Side-chain replacements in an antibody Fv against an anti-sigma factor antagonist

The target was the anti-sigma factor antagonist of Lentzea albidocapillata.

Target sequence: MTSNPLFVVDREAVDGNLILRAAGEIDGDTVRLLDDAAAKAIESASALVVVDLTDVTFIGSTGLNELLAVTEDCRARDLTLVIAAPPGTVARRIVEISGLWDHLAVADSVSEAVSRRREHRP

Starting heavy chain (HC) and light chain (LC), each numbered sequentially: VH: QVQLQESGPGLVKPSETLSVTCTVSGGSSSNSILLEGWIRQPPGKGLEWIGSILLGLLTLYNPSLKSRVTISVDTSKNQFSLKLSSVTAADTAVYYCARKEFSVYPPGGKYTEKLSDHWGQGTLVTVSS VL: DIQMTQSPSTLSASVGDSVTITCRASQSISDELAWYQQKPGKAPKLLIYKASTLQSGVPSRFSGSGSGTEFTLTISSLQPDDFATYYCQQDYSSPWTFGQGTKLEIK

Predicted starting complex, target first:
């Protein structure tokens, strides 16, 4: 199958922290791209994984389920996961109306997410 | 089009477990996020959210009830259920099931939200010896 | 928990009047507020979500406004069908909490 041009995930380092930057739609046709990128990020991360959803334009049920799975995978490996979802974005509203605000670590920006890395971990 | 119907015993003895099942019928939206849940209303009083289940997978409970509440799903029967343990007279209420489906898109602006909100007719559960 | 306080608790009005119901949150909830209408013996019906967005099928005489901690529901040109109890609910942070209700009665 050809790639889906409506969704991309890029890995980058910001201040030594691993950032997964997603753009486009996260649904049943694209979720494997996020899954694959997250698996690689989890394998190479030392303390913090940031998933930047700033430019995500849609999150369906399968996409949200994958974000929850990535969160649990990070927790199981003692990694901190922070979701960057600025106010007014699709991702921010999805987190809020789904009731996930207190279940996910959500930041207004990648910069804020990086500053929130595991500050309380011994 | 979507319809919800509560069922279960209308009378429960103190200290026992209250159980209500919601049966969902009608169409469903592919790719929409589903939040199914329970709200109660004591006679003549206001509404209290009990708990919900997101995508049939993640349960969210009102902290005031969390130690006594279980919400479960039977996808083969299109049902989700509430159990509330160790009931007292204070748990007498009309119990509603509700289903919220939503999608958020950014057409023309930051985002547009589409929301459907469906409630059952409610069932009175009385806790009495 | 975020507490939602409605005022007034009871409101008397006549057909044709315009009325305003206020809801206040104990902390900022941005615009994450819904309004419900409930008639005796019936389930609540969603009227407005995200503070000001009218749900499909709700008459345009209903309108909502506000952000942060203070919100209003306005019903213009009251009809007989509008006499009911109204609840606000915040959907900003779990647990999702309701106001105590405002009963709108015919004068």
């Amino acid at each position: 199958m050809t790639s889906n041009p409506l969704f991309v995930v890029d890995r980058e380092a910001v201040d030594g922290n691993l950032i997964l930057r997603a753009a486009g739609e996260i649904d049943g046709d694209t979720v494997r791209l996020l899954d694959d990128a997250a698996a690689k990020a989890i394998e190479s991360a030392s303390a913090l994984v940031v998933v930047d959803l700033t430019d995500v334009t849609f999150i369906g049920s399968t996409g949200l389920n994958e974000l929850l799975a990535v969160t649990e995978d990070c927790r199981a490996r003692d990694l901190t996961l922070v979701i960057a979802a600025p106010p007014g974005t699709v991702a921010r509203r999805i987190v809020e109306i789904s009731g996930l605000w207190d279940h996910l670590a959500v930041a207004d920006s990648v910069s804020e997410a990086v500053s929130r890395r595991r500050e309380h971990r011994p | 089009q979507v319809q919800l119907q509560e069922s279960g015993p209308g009378l429960v003895k103190p200290s026992e477990t209250l159980s209500v099942t919601c049966t969902v019928s009608g169409g469903s939206s592919s790719n929409s996020i589903l939040l199914e849940g329970w709200i109660r209303q004591p006679p003549g009083k206001g509404l209290e959210w009990i708990g919900s289940i997101l995508l049939g997978l993640l349960t969210l409970y009102n902290p005031s009830l969390k130690s006594r509440v279980t919400i479960s799903v039977d996808t083969s029967k299109n049902q989700f259920s509430l159990k509330l343990s160790s009931v007292t007279a204070a748990d007498t209420a009309v119990y509603y099931c509700a289903r919220k489906e939503f999608s958020v898109y950014p057409p023309g602006g930051k985002y547009t939200e589409k929301l459907s909100d469906h409630w059952g007719q409610g069932t009175l559960v009385t806790v009495s010896s | 928990d975020i507490q939602m306080t409605q005022s007034p608790s009871t409101l008397s009005a006549s057909v044709g009047d315009s009325v305003t119901i206020t809801c206040r949150a104990s902390q900022s909830i941005s615009d994450e507020l819904a309004w419900y209408q409930q008639k005796p013996g019936k389930a609540p019906k969603l009227l407005i979500y995200k503070a000001s967005t009218l749900q499909s099928g709700v008459p345009s005489r209903f309108s909502g406004s506000g952000s942060g901690t203070e919100f209003t529901l306005t019903i213009s040109s009251l009809q007989p069908d509008d006499f009911a109890t109204y609840y606000c609910q915040q959907d900003y942070s779990s647990p999702w909490t309701f106001g105590q209700g405002t009963k709108l009665e015919i004068k």

All structures and effects on binding were predicted by computation, and none was measured in an experiment.

The first mutant, HC G56H/P106V, was a better predicted binder than the starting design. In CDR-H3, P106 had rested against target T57 and V90. Valine kept the V90 contact and formed a backbone-to-backbone hydrogen bond with T57, plausibly because it has the amide hydrogen that proline lacks. HC Y111 lost its contacts with target G88 and R93, and position 56 in CDR-H2 had no steady contact before or after. Neither replacement was tested alone, and both were kept in the reference, the best design so far.

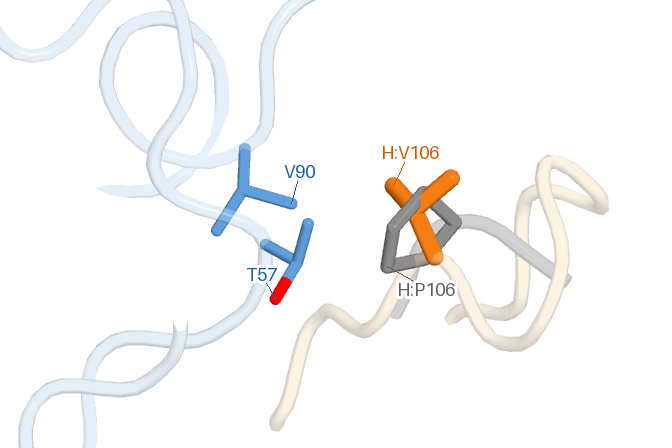
HC P106V beside target T57 and V90, with the old side chain in gray, the new one in orange and target residues in blue. Each close-up shows one of several predicted models, with close polar atoms joined by dashes; the text goes by what most predictions agree on, which may be fewer bonds.

With HC N31D/L60K/K100V, predicted binding was greatly reduced. N31 in CDR-H1 had contacted target F58 and made a backbone hydrogen bond with S61, L60 in CDR-H2 had lain against target H103, and K100 in CDR-H3 had grazed target I97. The mutant could not be placed reliably on the target, so its contacts could not reveal which change was responsible.

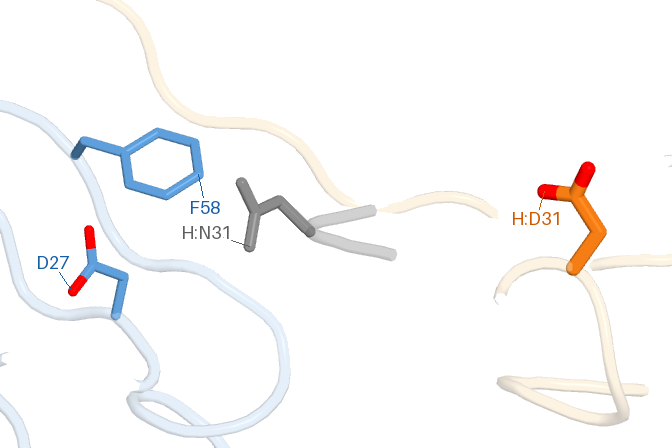
HC N31D near target D27 and F58, with the mutant superimposed on the reference pose.

HC L54F/L58F ranked lower than the reference. Both phenylalanines retained the contacts of the CDR-H2 leucines, position 54 with target L64, S98 and L100, and position 58 with target L68 and H103. The ring at 58 also reached target L100, and HC I33 gained target G60, but HC N31 lost its hydrogen bond to S61. The larger rings may have shifted the neighboring loop.

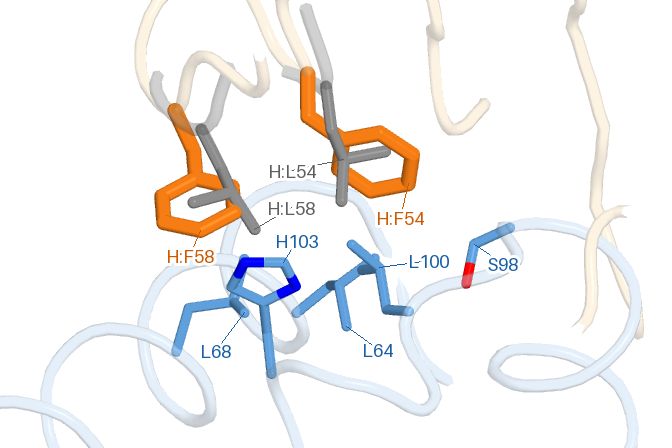
HC L54F/L58F among target L64, L68, S98, L100 and H103.

HC L54Q/L55W with LC Y92F scored far below the reference. The two leucines had together covered target S61, L64, N65, S98 and L100, while Y92 in CDR-L3 only brushed target W101. No dependable complex was obtained. A polar amide and a bulky indole may have fitted the leucine sites poorly, although the three effects could not be separated.

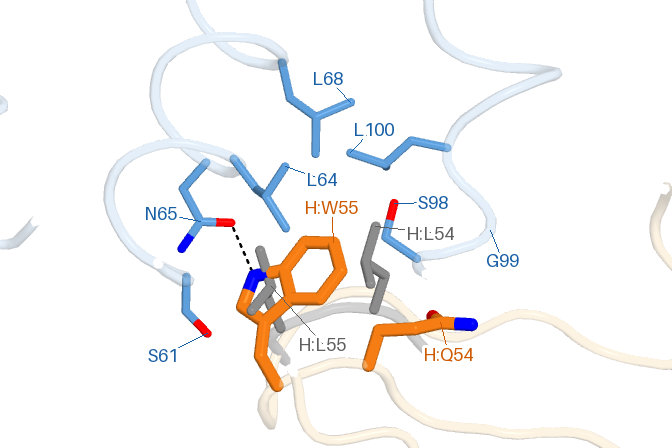
HC L54Q/L55W with target S61, L64, N65, L68, S98, G99 and L100.

HC L54K/L57F was a much poorer predicted binder, and its position on the target was also uncertain. L57 in CDR-H2 had made only marginal contact with target N65, whereas lysine at 54 brought a charge to a site beside target L64 and L100. Taken together, the mutants at 54 suggested a preference for a medium-sized aliphatic side chain, though each carried other replacements.

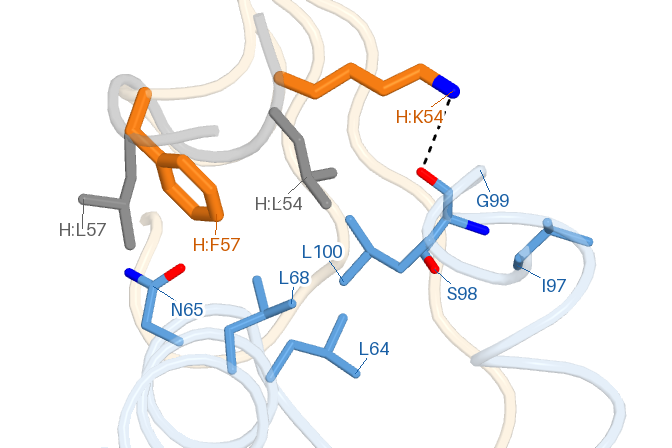
HC L54K/L57F near target L64, N65, L68, S98 and L100.

Predicted binding was essentially unchanged by HC K110E. Neither residue at this CDR-H3 position made lasting contact with the target, which probably explains why the charge reversal was tolerated. A hydrogen bond involving the backbone appeared between LC Y92 and target W101, but the replacement was not kept.

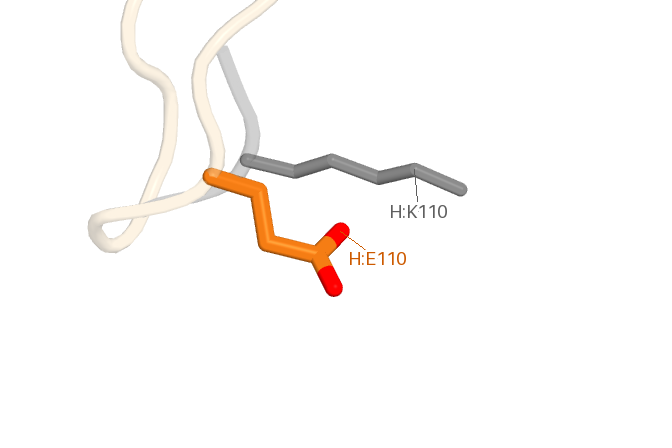
HC K110E, with no target residue close enough to be shown.

The single mutant HC L58S scored below the reference. Leucine had nestled against target L68 and H103, but serine only skimmed N65 and L68. HC S30 and N31 lost their hydrogen bonds to target S61, and HC L54 lost target S98, although HC E113 gained target I97. Serine probably offered too little nonpolar surface to hold this part of CDR-H2 against L68.

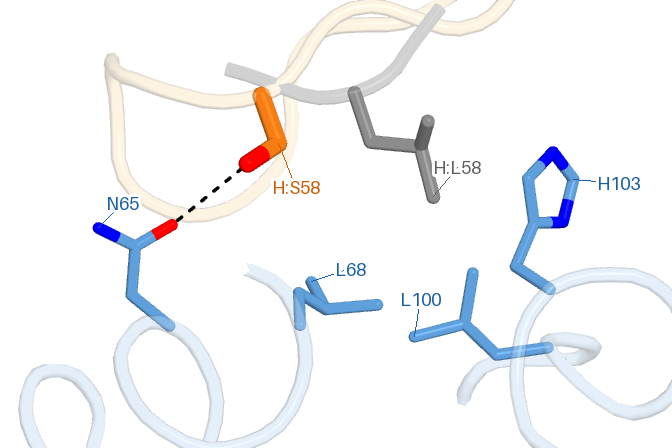
HC L58S beside target N65, L68, L100 and H103.

HC E36Q ranked about level with the reference and was not adopted. Neither glutamate nor glutamine at this CDR-H1 position engaged the target steadily. The bond between LC Y92 and target W101 appeared here too, again without evident benefit.

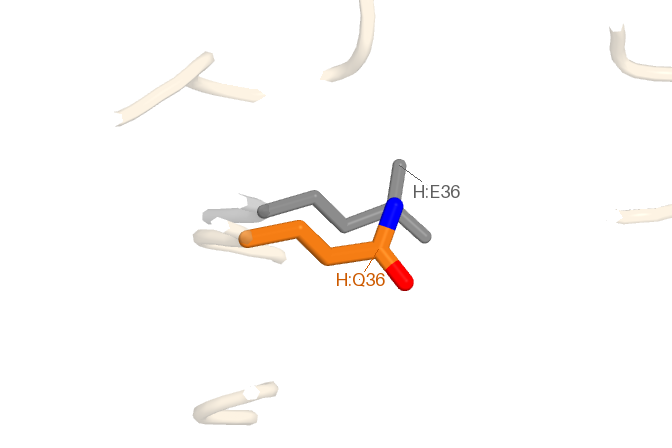
HC E36Q, with no target residue within range of the drawing.

HC N31M/F102M ranked far lower. In CDR-H3, F102 had spanned target I94, I97 and S98, of which methionine reached only I97. M31 kept neither the contact with target F58 nor the backbone bond to S61. HC S30 also lost its bond to S61, and HC L54 lost target L64. Packing was thus thinned in several places, and neither replacement could be blamed alone.

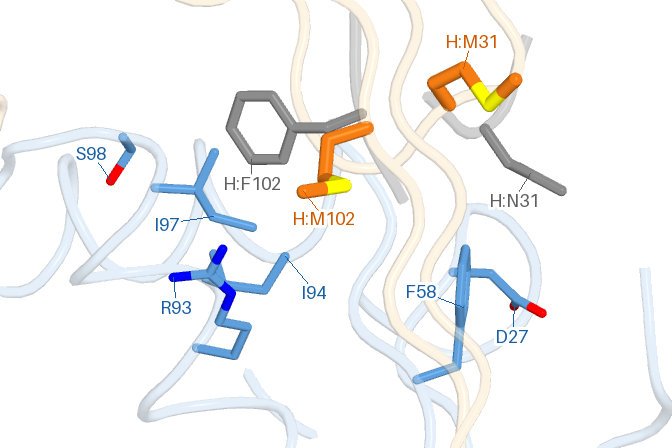
HC N31M/F102M with target D27, F58, R93, I94, I97 and S98.

The combination of HC N31F/F102M and LC E32H was a poorer predicted binder than the reference. F31 made only glancing contact with target F58, and M102 held I97 and S98 but missed I94. In CDR-L1, E32 had formed a salt bridge with target R93 while lying against the like-charged E96; histidine gave up the bridge and contacted E96 and W101. HC S30 and N31's replacement were left without the bonds to target S61, and HC L54 lost target L64 and S98. Any benefit of removing the charge repulsion could not be distinguished amid these losses.

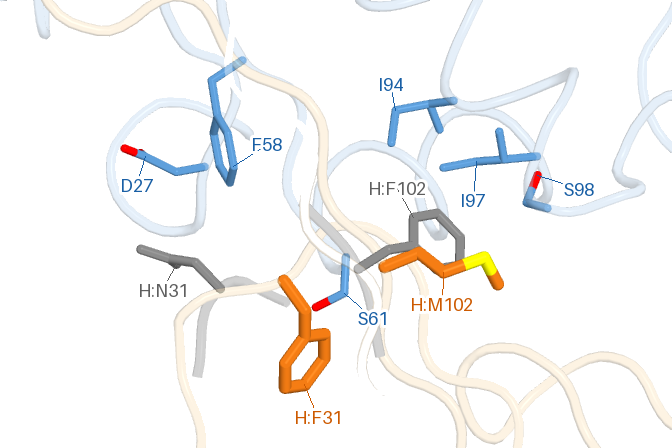
HC N31F/F102M near target D27, F58, S61, I94, I97 and S98.

HC F102Q alone sharply reduced predicted binding. Glutamine retained target I97 but lost I94 and S98. This mutant isolated the importance of position 102, where a broad nonpolar ring probably covered the two target isoleucines better than a flexible chain. Both methionine mutants had likewise failed to reach I94.

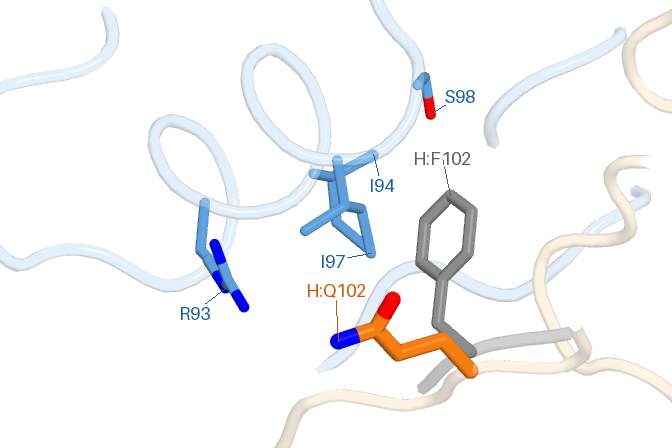
HC F102Q facing target R93, I94, I97 and S98.

HC E36Q/L58T with LC D91F scored above the reference. Threonine gave up the leucine's contact with target H103 but kept L68 and formed two hydrogen bonds with N65, one involving backbone. Its methyl group may have preserved packing that serine could not. In CDR-L3, D91 had lightly touched target E96 and G99; phenylalanine grazed only G99 and removed a negative charge from near E96. Q36 remained without steady contact.

The hydrogen bonds to target S61 moved from HC S30 and N31 to S32 and L34, while HC I33 gained target G60 and HC L54 lost target S98. Since E36Q had been neutral alone, the gain probably came from one or both of the other replacements. All three entered the new reference.

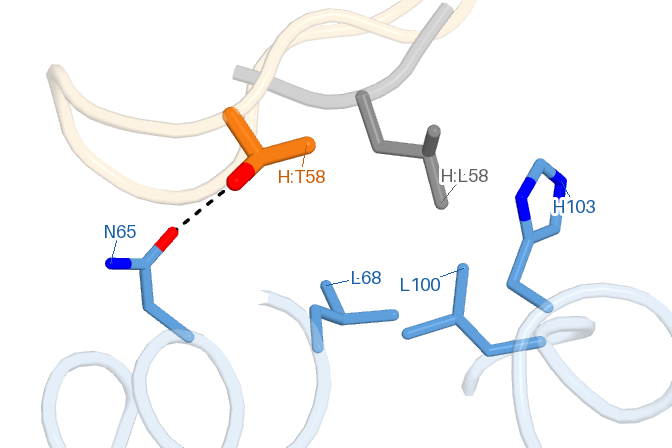
HC L58T beside target N65, L68, L100 and H103.

For HC E113Y with LC K50G, predicted binding was reduced. E113 in CDR-H3 had formed a salt bridge with target R93 and touched I97, and tyrosine kept only the latter contact. K50 in CDR-L2 had paired with target E96, despite lying near the positive R93, and glycine made no stable contact. LC D31 and E32 formed new bridges to R93, but HC F102 lost target I94, HC V104 lost R93, and HC Y105 lost its hydrogen bond to target E25. The new charge pairs apparently did not compensate for the old ones and the loosened CDR-H3.

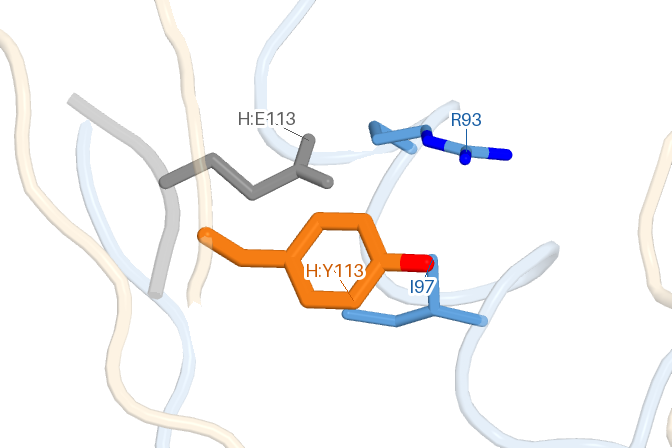
HC E113Y next to target R93 and I97.

HC N31D by itself scored about the same as the reference and was not retained. Aspartate lay against target F58 just as asparagine had. This pointed toward L60K or K100V as the source of the earlier triple mutant's large decline, although the reference had changed in between.

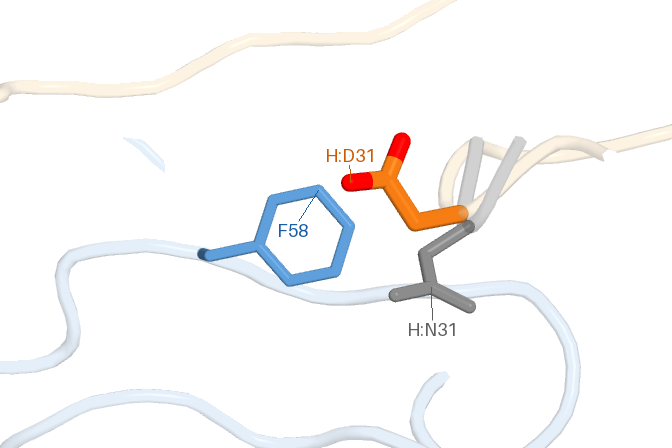
HC N31D alongside target F58.

LC E32Y improved predicted binding and became the reference. Glutamate had pressed against target E96, placing two negative charges together. Tyrosine kept that contact without the repulsion and extended to target W101, much as histidine had. LC Y49 in the framework gained target I97, and LC F91 settled against I97 and G99, while HC L60 lost target L100 and H103 and HC E113 lost I97. Charge relief and added aromatic packing were the likely reasons for the gain.

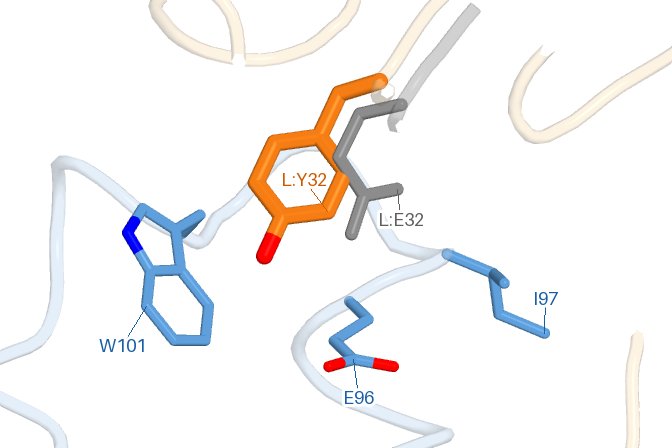
LC E32Y with target E96, I97 and W101.

The best design overall carried HC E36Q/G56H/L58T/P106V and LC E32Y/D91F. It ranked far higher than the starting design, and its interface was modelled with confidence.

Final sequences: VH: QVQLQESGPGLVKPSETLSVTCTVSGGSSSNSILLQGWIRQPPGKGLEWIGSILLHLTTLYNPSLKSRVTISVDTSKNQFSLKLSSVTAADTAVYYCARKEFSVYVPGGKYTEKLSDHWGQGTLVTVSS VL: DIQMTQSPSTLSASVGDSVTITCRASQSISDYLAWYQQKPGKAPKLLIYKASTLQSGVPSRFSGSGSGTEFTLTISSLQPDDFATYYCQQFYSSPWTFGQGTKLEIK

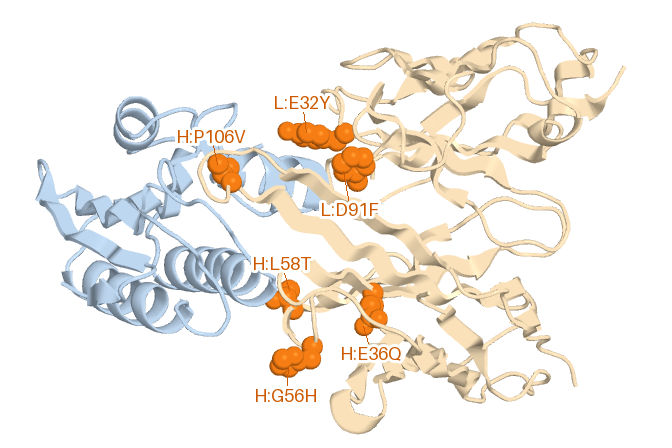
The final complex, with the target in pale blue, the binder in pale orange and side chains that differ from the start as orange spheres.

For this target, the predictions favored nonpolar coverage of its helical face, most clearly by phenylalanine at HC 102 over target I94, I97 and S98. Aliphatic HC I33, L54 and V104 extended this coverage to target L64 and V90. The preferred combinations placed threonine at HC 58, bonding to target N65 while touching L68, and valine at HC 106, with a backbone bond to target T57. They also paired HC E113 with target R93 and LC K50 with target E96, and put uncharged aromatic residues at LC 32 and 91, along target E96, I97, G99 and W101.

The predictions argued against glutamine at HC 102, serine at HC 58 and glutamate at LC 32 beside target E96. Less certainly, since the evidence came from combined replacements, they disfavored methionine at HC 102, polar, charged or aromatic residues at HC 54, and removal of both salt-bridging side chains. The replacements tested at HC 36 and 110, which made no steady target contact, had little predicted effect on their own.